# Reading a nanobody interface on the ribonuclease P protein

## The site and the starting binder

A tryptophan in a β-strand is the most distinctive residue of the site studied here. It offers a broad aromatic surface beside a helix end whose backbone is open to hydrogen bonding. The target is the protein component of ribonuclease P from a Chloroflexota bacterium, the partner of the RNA that trims precursor tRNAs.

Target sequence: MSPIRIKKENRLRKTKEFSLVYSKGDSWVNELLVLKAMPNGIQGVTRFGFSVGKRAGNAVVRNTIKRRTREAVRHIPIVDGWDLVFIAKSRANKAKYNQLLSSVHNLLEKASLLNTGTTSQE

The binder is a nanobody, numbered sequentially along the chain shown rather than by an antibody scheme.

Starting binder sequence: QVQLVESGGGLVQVGGSLRLSCVVSGSISDRYNIGWYRQAPGKRREMVADILNSGKPYYAGSVKGRFTISRDNAKKTSYLQMNNVKPEDTGVYYCRLIYRKAYWGQGTQVTVSS

Modelled complex:
Amino acid sequence: MSPIRIKKENRLRKTKEFSLVYSKGDSWVNELLVLKAMPNGIQGVTRFGFSVGKRAGNAVVRNTIKRRTREAVRHIPIVDGWDLVFIAKSRANKAKYNQLLSSVHNLLEKASLLNTGTTSQE
Amino acid sequence: QVQLVESGGGLVQVGGSLRLSCVVSGSISDRYNIGWYRQAPGKRREMVADILNSGKPYYAGSVKGRFTISRDNAKKTSYLQMNNVKPEDTGVYYCRLIYRKAYWGQGTQVTVSS
Repeated sequence: MSPIRIKKENRLRKTKEFSLVYSKGDSWVNELLVLKAMPNGIQGVTRFGFSVGKRAGNAVVRNTIKRRTREAVRHIPIVDGWDLVFIAKSRANKAKYNQLLSSVHNLLEKASLLNTGTTSQE
Repeated sequence: QVQLVESGGGLVQVGGSLRLSCVVSGSISDRYNIGWYRQAPGKRREMVADILNSGKPYYAGSVKGRFTISRDNAKKTSYLQMNNVKPEDTGVYYCRLIYRKAYWGQGTQVTVSS
């Protein structure tokens, strides 16, 4: 899998943009993360937001989880045209990087947002 | 492999209605997202409506309240019901399906005449 580039145009920056995804988007959940996602109508652009619950640890711990989750997302090919918010749950503070990567992949697969280039059988 | 075939395009008068269909062929599960995009001459392709594998629909602001997207998983078909059409709805309408990657149909022309 090739990492995607997360530039300014690929980041959810405004409170309004986050709020729209929270209120209008669909949700998928697993042990470590919640994914909220909705189409954004912008061809060729998928935007990412990352949030960490306060119960996941202090500011240093939360920033570390956020950074590692963002790095995992960079390694997974995702279809264009979506706004995605990944919300780390408290258990994520004890997760190894490979566990975070699997968790991100699992949520994107549940949401049918992977862009692997493989059709059905893999 | 997955193929998409749109149908139902044509000429429609301002304020009229038209229903587009997108038939999905190939061996896939119902775990796909499917939607409709349109492109007017000289403009970028834009999202019209998407319906997720959960069944939750999403609409562009310009069509909200006038268009309805639906899907029939048994028939592997998505529908776009276009009501109260306007001249700016003119364009080629494409079906897009996402299942591990994006698939596009060939497009069907919709022309709104006054």

The tryptophan is W82. Around it lie a second strand tryptophan, W28, the acidic D26, the strand residues M38 and P39, the helix end from E109 to A111, and the loop from S112 onward. The starting binder meets W82 with N33, L52 and I98. All structures and effects described here are computed by a structure prediction model; nobody has measured binding. Each trial changes the best design so far, called the parent.

## Around W82

Trial 1 combines Y32T, N33Y, I98Y and K101N. In the parent, Y32 lies at the margin near S112. N33 rests against W82, and its side chain hydrogen-bonds to the backbone of A111 and S112. I98 covers V79 and W82, while K101 lies against G117. The set is predicted to impair binding severely, so the parent stays. The model finds no reliable placement for the variant, which leaves no new contacts to read. Crowding from the two added tyrosines is a possible cause, but the changes cannot be separated.

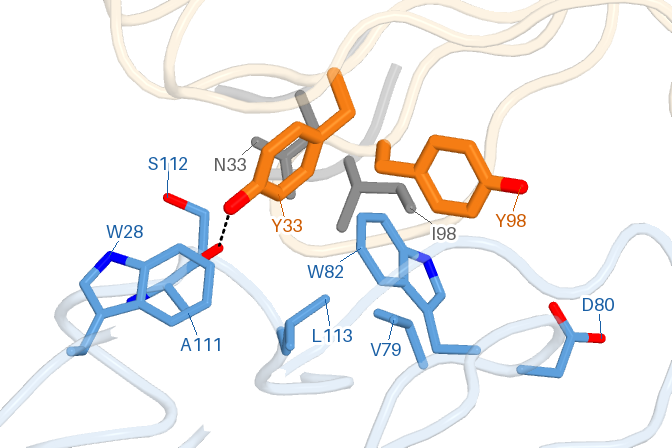
N33Y and I98Y in close-up, with the old side chains gray, the new ones orange and target residues including W82, A111 and S112 blue. Dashes in these pictures mark polar contacts in a single prediction; a bond that most other predictions lack is treated as absent in the text.

Trial 2 combines L52I, N53F, I98Y and R100Y. L52 covers W28 and W82. N53 hydrogen-bonds to the backbone of K110 and to S112. I98 again lies over V79 and W82, and R100 forms a salt bridge with E109 while its backbone bonds to T116. The calculation strongly disfavors this combination, and the parent is kept. Again no trustworthy pose emerges. Phenylalanine cannot replace the hydrogen bonds of N53, which may be part of the cost, though no single change can be blamed.

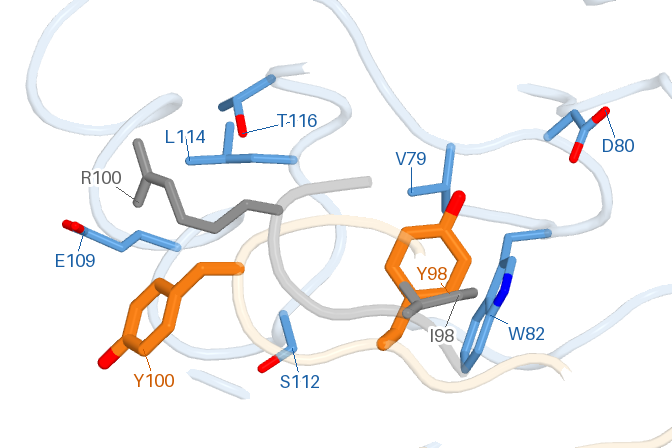
R100Y and I98Y in close-up, with target residues including V79, W82, E109 and T116.

Trial 3 makes one change, N33K, replacing the amide that touches W82 and bonds to the backbone of A111 and S112. Predicted affinity decreases greatly, and the parent remains. The lysine variant has no dependable modelled position. A likely reason is that a long, charged side chain is a poor substitute for a compact, neutral amide here.

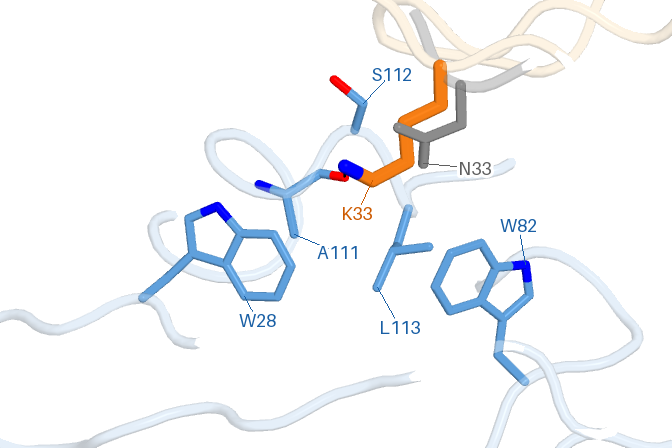
N33K in close-up beside W82, A111 and S112.

Trial 4 is I98V, a small trim to the aliphatic side chain that covers V79 and W82. Predicted binding is essentially unchanged, so the parent is not replaced. V98 still touches V79 but no longer reaches W82. Valine probably keeps enough greasy surface for this spot.

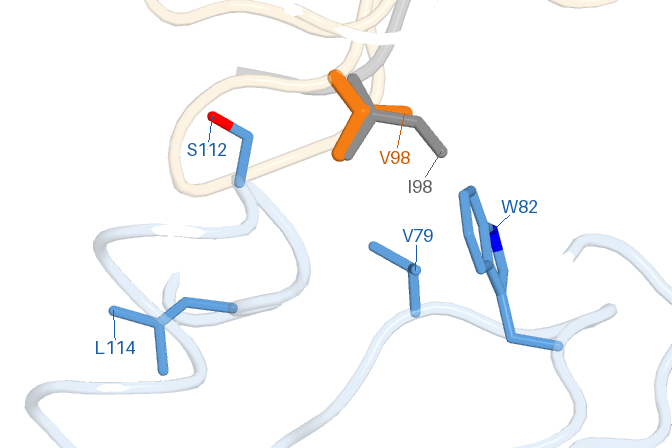
I98V in close-up, with V79, W82, S112 and L114.

## CDR2 along the D26 strand

Trial 5 is Y58V. Y58 uses its side chain to hydrogen-bond to the backbone of K24 and D26, and its ring lies over M38 and P39. The change is predicted to impair binding, and the parent stands. The model cannot settle on a pose for V58. Valine is greasy but has neither the hydroxyl nor the aromatic ring, and that loss is the probable reason.

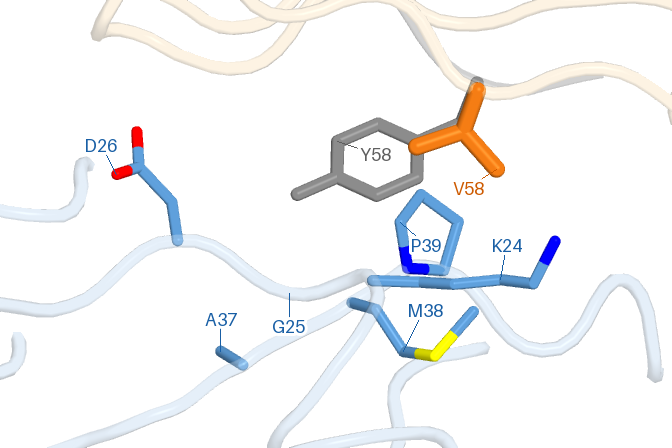
Y58V in close-up, with K24, D26, M38 and P39.

Trial 6 is S54T, at a CDR2 position where the serine hydrogen-bonds to D26. The calculation favors threonine, and S54T is carried forward into a new parent. T54 keeps the bond to D26 and also rests against D26 and W28, while Y58 gains a hydrogen bond to D26 itself. The extra methyl group likely adds useful contact without giving up the hydroxyl.

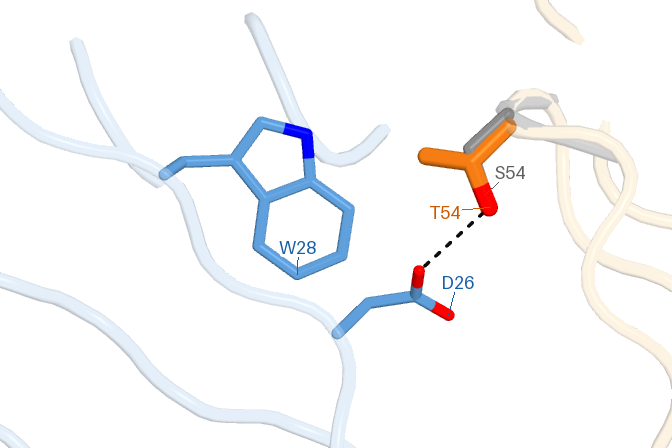
S54T in close-up, with D26 and W28.

Trial 7 combines N53D, Y58N, R96K and Y103S. N53 bonds to the backbone of K110 and to S112; Y58 bonds to D26 and its backbone and covers M38 and P39. R96 makes only marginal contact with D80 and W82, and Y103 lies against T119. Predicted binding is far weaker, and the S54T parent is retained. No confident placement survives. Losing the ring of Y58 fits the result of Y58V, but the other changes may contribute as well.

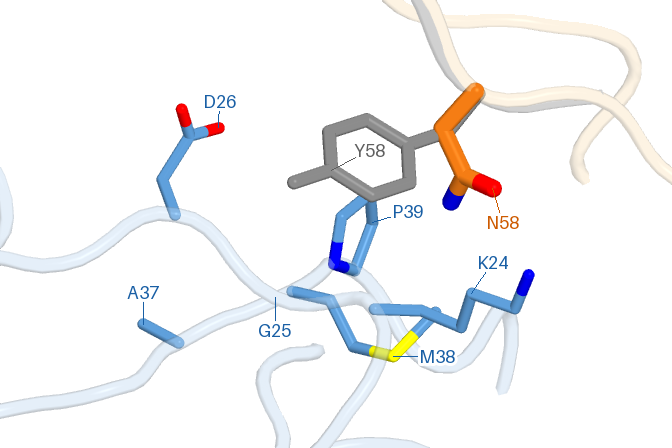
Y58N laid onto the earlier design's pose, with K24, D26, M38 and P39.

## The helix end and the CDR3 loop

Trial 8 is R31K. In the parent, the backbone of R31 hydrogen-bonds to S112 and its side chain forms a salt bridge with E122. The calculation sees no real difference, and the parent is unchanged. K31 keeps the backbone bond but not the salt bridge, and Y103 moves off T119. The bridge to E122 therefore seems to contribute little to predicted affinity.

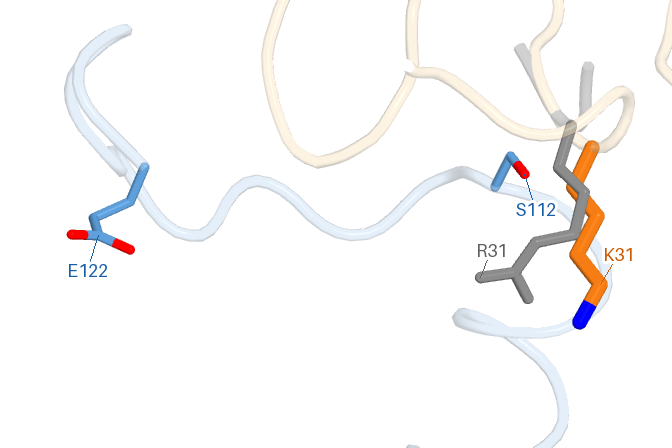
R31K in close-up, with S112 and E122.

Trial 9 is Y99P, in CDR3 between I98 and R100. Y99 hydrogen-bonds to E122. The change is predicted to impair binding severely, so it is not carried forward. The proline variant has no reliable pose. Proline restricts the backbone, which may disturb the loop that presents the neighboring contacts; losing the bond to E122 alone seems a weaker explanation, given R31K.

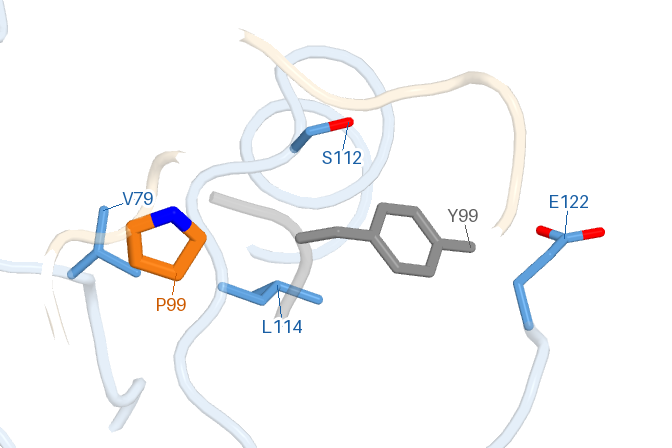
Y99P laid onto the earlier design's pose, with V79, S112, L114 and E122.

Trial 10 is K101L. The lysine lies loosely near L114, N115, G117 and T119. Predicted affinity decreases, and the parent holds. L101 does settle against G117, but L52 loses P39 and Y103 loses T119. A greasy side chain probably suits this largely polar loop less well than a charged one, although the contacts explain the result only in part.

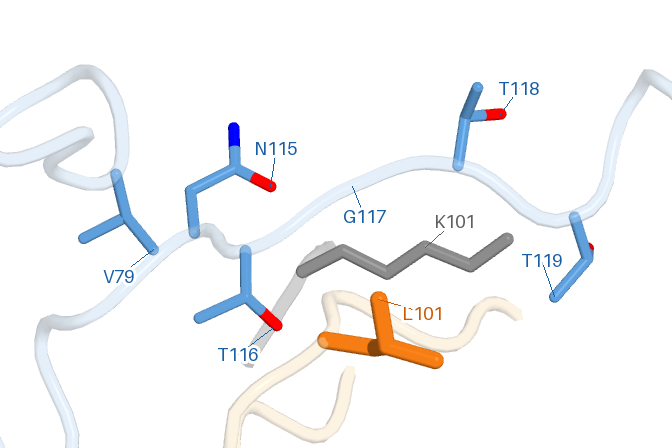
K101L in close-up, with N115, T116, G117 and T119.

Trial 11 is R31N, which puts a short, neutral amide where the arginine bridges to E122 and bonds through its backbone to S112. Predicted binding is much stronger, and R31N joins S54T in the new parent. The N31 side chain hydrogen-bonds to the backbone of E109, the backbone bond to S112 persists, and the backbone of I98 gains its own bond to S112. Elsewhere L52 leaves P39, N53 loses S112 and Y103 loses T119. The better use of the helix end is the likely reason, though given those losses the contacts do not fully explain so large an effect.

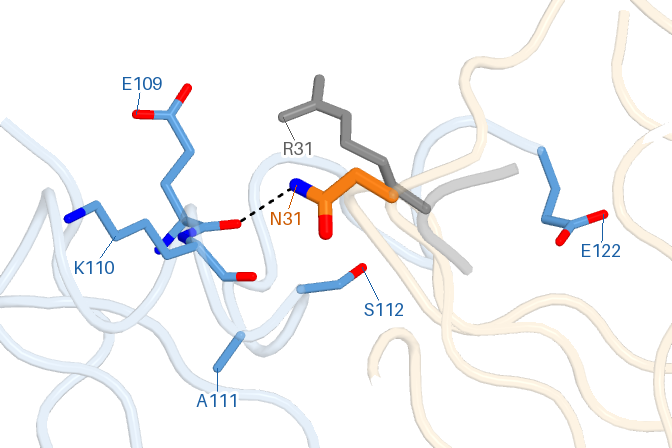
R31N in close-up, with E109, A111, S112 and E122.

## The W82 face and the V79 loop

Trial 12 combines D50W, L52T, K101R and A102L. D50 lies against P39; L52 covers D26, W28 and W82; K101 touches G117; and A102 only grazes V79. Together the changes are predicted to improve binding, and all of them enter the new parent. W50 now covers both P39 and W82. T52 hydrogen-bonds to D26 and still touches W82, R101 stays on G117, and L102 lies against V79. N53 also gains a bond to W28, R96 a salt bridge with D80, and I98 a contact with L113. Added aromatic and aliphatic surface is a plausible reason, but the credit belongs to the set.

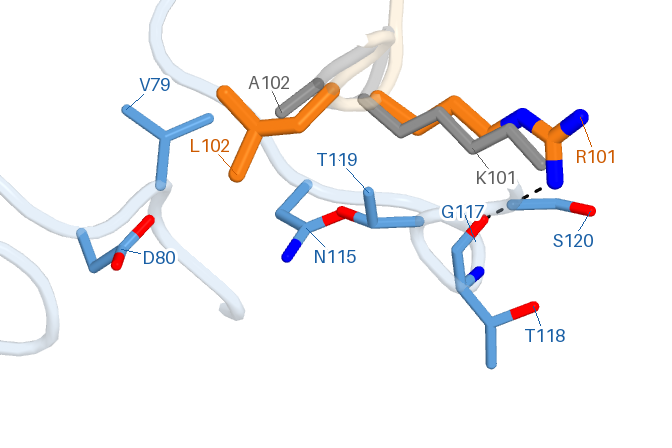
K101R and A102L in close-up, with V79, D80, G117 and T119.

Trial 13 combines N33R, T54S, R101Q and L102F. N33 holds W82 and the backbone of A111 and S112; T54 bonds to D26 and lies on it and W28; R101 covers G117; L102 covers V79. The calculation disfavors the set heavily, leaving the parent in place. The model gives no usable pose. Arginine at 33 is long and charged, like the lysine of trial 3, so it may well contribute, but its share is unknown.

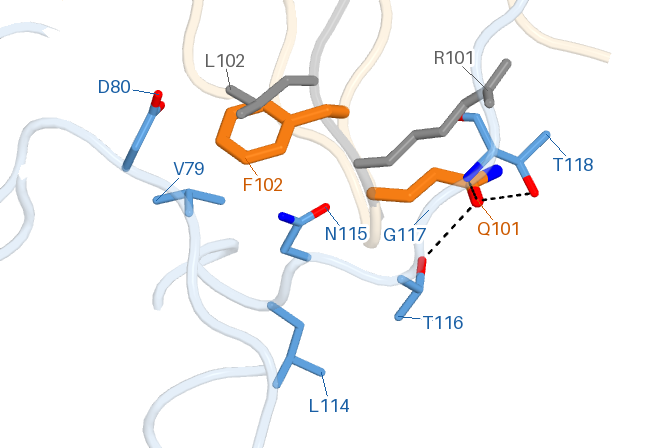
R101Q and L102F in close-up, with V79, L114, T116 and G117.

## T116 and the edge of CDR2

Trial 14 is R100Y. In this parent R100 meets the target only through backbone hydrogen bonds to T116, including its backbone. Predicted affinity barely moves, and the parent is kept. Y100 retains those bonds, adds one to E109 and lies against E109 and L114. N53 gains contact with W28, while R96 loses its salt bridge with D80. The new contacts and the lost bridge may roughly cancel.

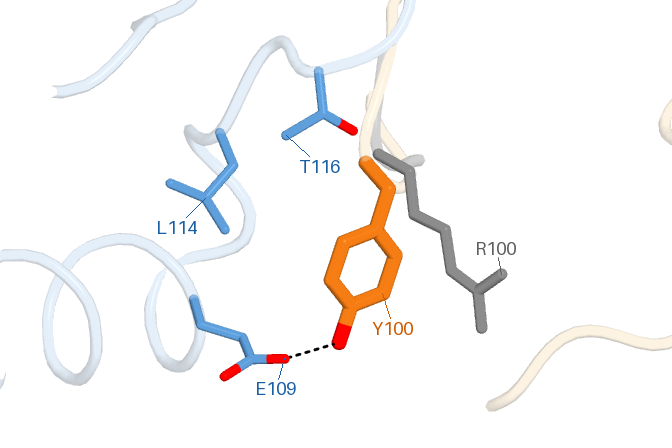
R100Y in close-up, with E109, L114 and T116.

Trial 15 combines N31Q, T54Q, Y58R and Y103S. N31 bonds to the backbone of E109 and, through its own backbone, to S112. T54 bonds to D26 and touches W28, Y58 bonds to the backbone of K24 and D26 and covers M38 and P39, and Y103 sits loosely by Q121. Predicted binding is far weaker, and the parent stays. The binder shifts on the target. Q31 loses E109; Q54 bonds to the backbone of S27 instead of to D26; R58 gains a salt bridge with D26 but gives up M38 and P39; S103 remains marginal. N33 also loses its bond to S112, and W50 slides from W82 to M38. The new charge pairing apparently does not compensate for the disrupted contacts, whichever change starts the shift.

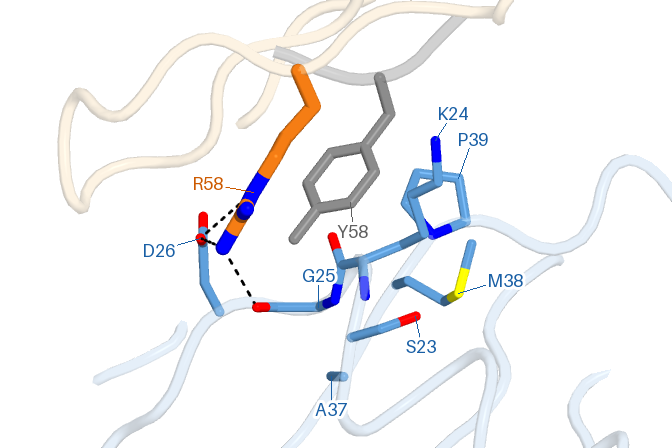
Y58R in close-up, with K24, D26, M38 and P39.

Trial 16 is R100L, at the position that holds T116 through its backbone. The calculation rates it level with the parent, which is retained. L100 keeps the same bonds to T116. Since these come from the backbone, the side chain probably matters little here.

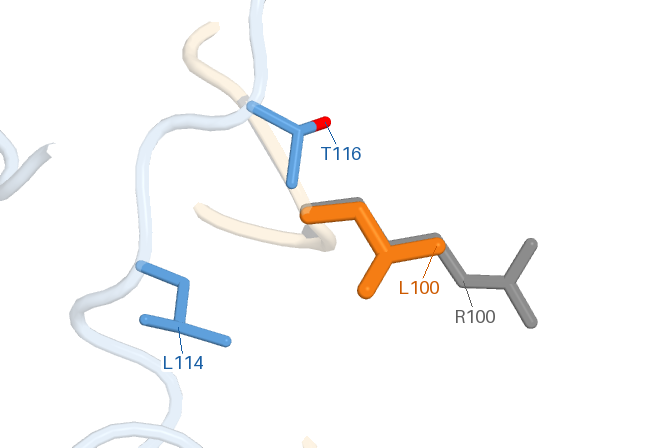
R100L in close-up, with L114 and T116.

## N33 and its CDR2 neighbors

Trial 17 is N33E, a change from amide to carboxylate at the residue that touches W82 and bonds to the backbone of A111 and S112. It is predicted to impair binding severely, and the parent stays. E33 still lies against W82 and S112 but loses the backbone bonds. T52 also leaves W82 and I98 leaves L113, while N53 gains A111 and K56 bonds to the backbone of G25. The negative charge is the likely problem, because contact with W82 alone does not rescue the design.

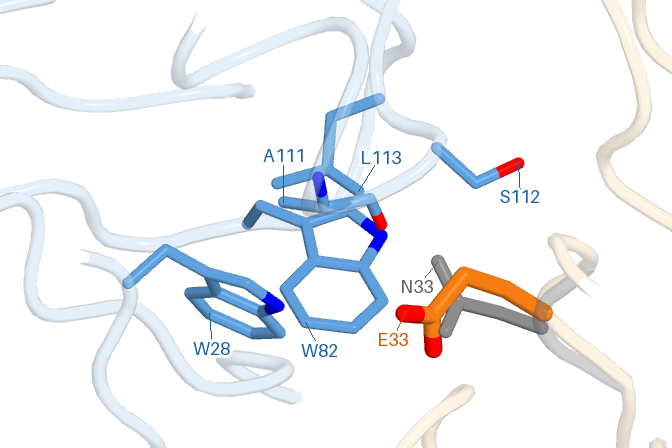
N33E in close-up, with W82, A111 and S112.

Trial 18 combines N33R, K56L, Y58F and R101V. N33 has the contacts just described. K56 bonds to the backbone of K24 and lies along D26, Y58 bonds to the backbone of K24 and D26 over M38 and P39, and R101 touches G117. Predicted affinity falls sharply, and the parent is unchanged. No dependable pose results. The set removes several polar groups that the parent uses, a plausible but shared cause.

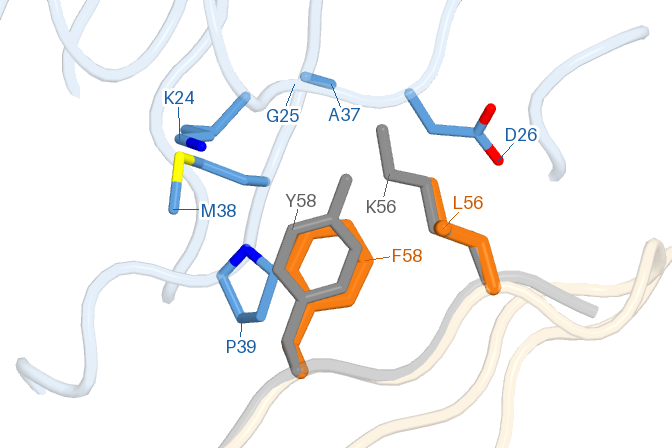
Y58F and K56L laid onto the earlier design's pose, with K24, D26, M38 and P39.

## The assembled interface

The best design is the parent set in trial 12: the starting binder with R31N, D50W, L52T, S54T, K101R and A102L. Its predicted binding is far stronger than that of the start, and its modelled interface is confident.

Final binder sequence: QVQLVESGGGLVQVGGSLRLSCVVSGSISDNYNIGWYRQAPGKRREMVAWITNTGKPYYAGSVKGRFTISRDNAKKTSYLQMNNVKPEDTGVYYCRLIYRRLYWGQGTQVTVSS

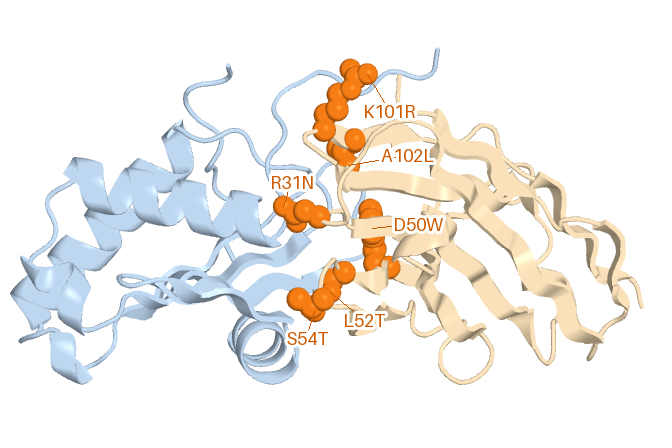
The whole final complex, with the target pale blue, the binder pale orange and the side chains that differ from the start shown as orange spheres.

## What this target wants from a binder

The predictions favor a compact, neutral amide at 33, where it can touch W82 and bond to the backbone of A111 and S112. Lysine and glutamate each fail there alone, and tyrosine and arginine appear only in failing sets. At 31, asparagine is favored for its reach to the backbone of E109; lysine merely matches arginine, and the salt bridge to E122 looks dispensable.

Along D26, the predictions favor tyrosine at 58, which pairs an aromatic ring for M38 and P39 with a hydroxyl for the strand backbone. Valine is worse alone, and asparagine, arginine and phenylalanine occur only in failing sets. Threonine at 54 is favored over serine, as it combines a hydrogen bond to D26 with contact to W28. N53 and K56 make useful-looking polar contacts, but their replacements are never tested alone, so keeping them is a cautious choice.

Over W82 and V79, tryptophan at 50, threonine at 52 and leucine at 102 belong to a favored set, with their separate shares unknown. Position 98 accepts isoleucine or valine; tyrosine there appears only in failing combinations. Proline at 99 is best avoided. At 100 the backbone does the work on T116, so arginine, tyrosine and leucine are predicted to be nearly equivalent in the final design. At 101 a positively charged side chain is the safer choice: leucine is worse than lysine, and arginine belongs to the favored set.

In short, the predictions favor small polar groups at the helix end, an aromatic ring with a hydroxyl beside D26, and greasy surface over W82 and V79. They warn against charge at 33 and against giving up the ring at 58.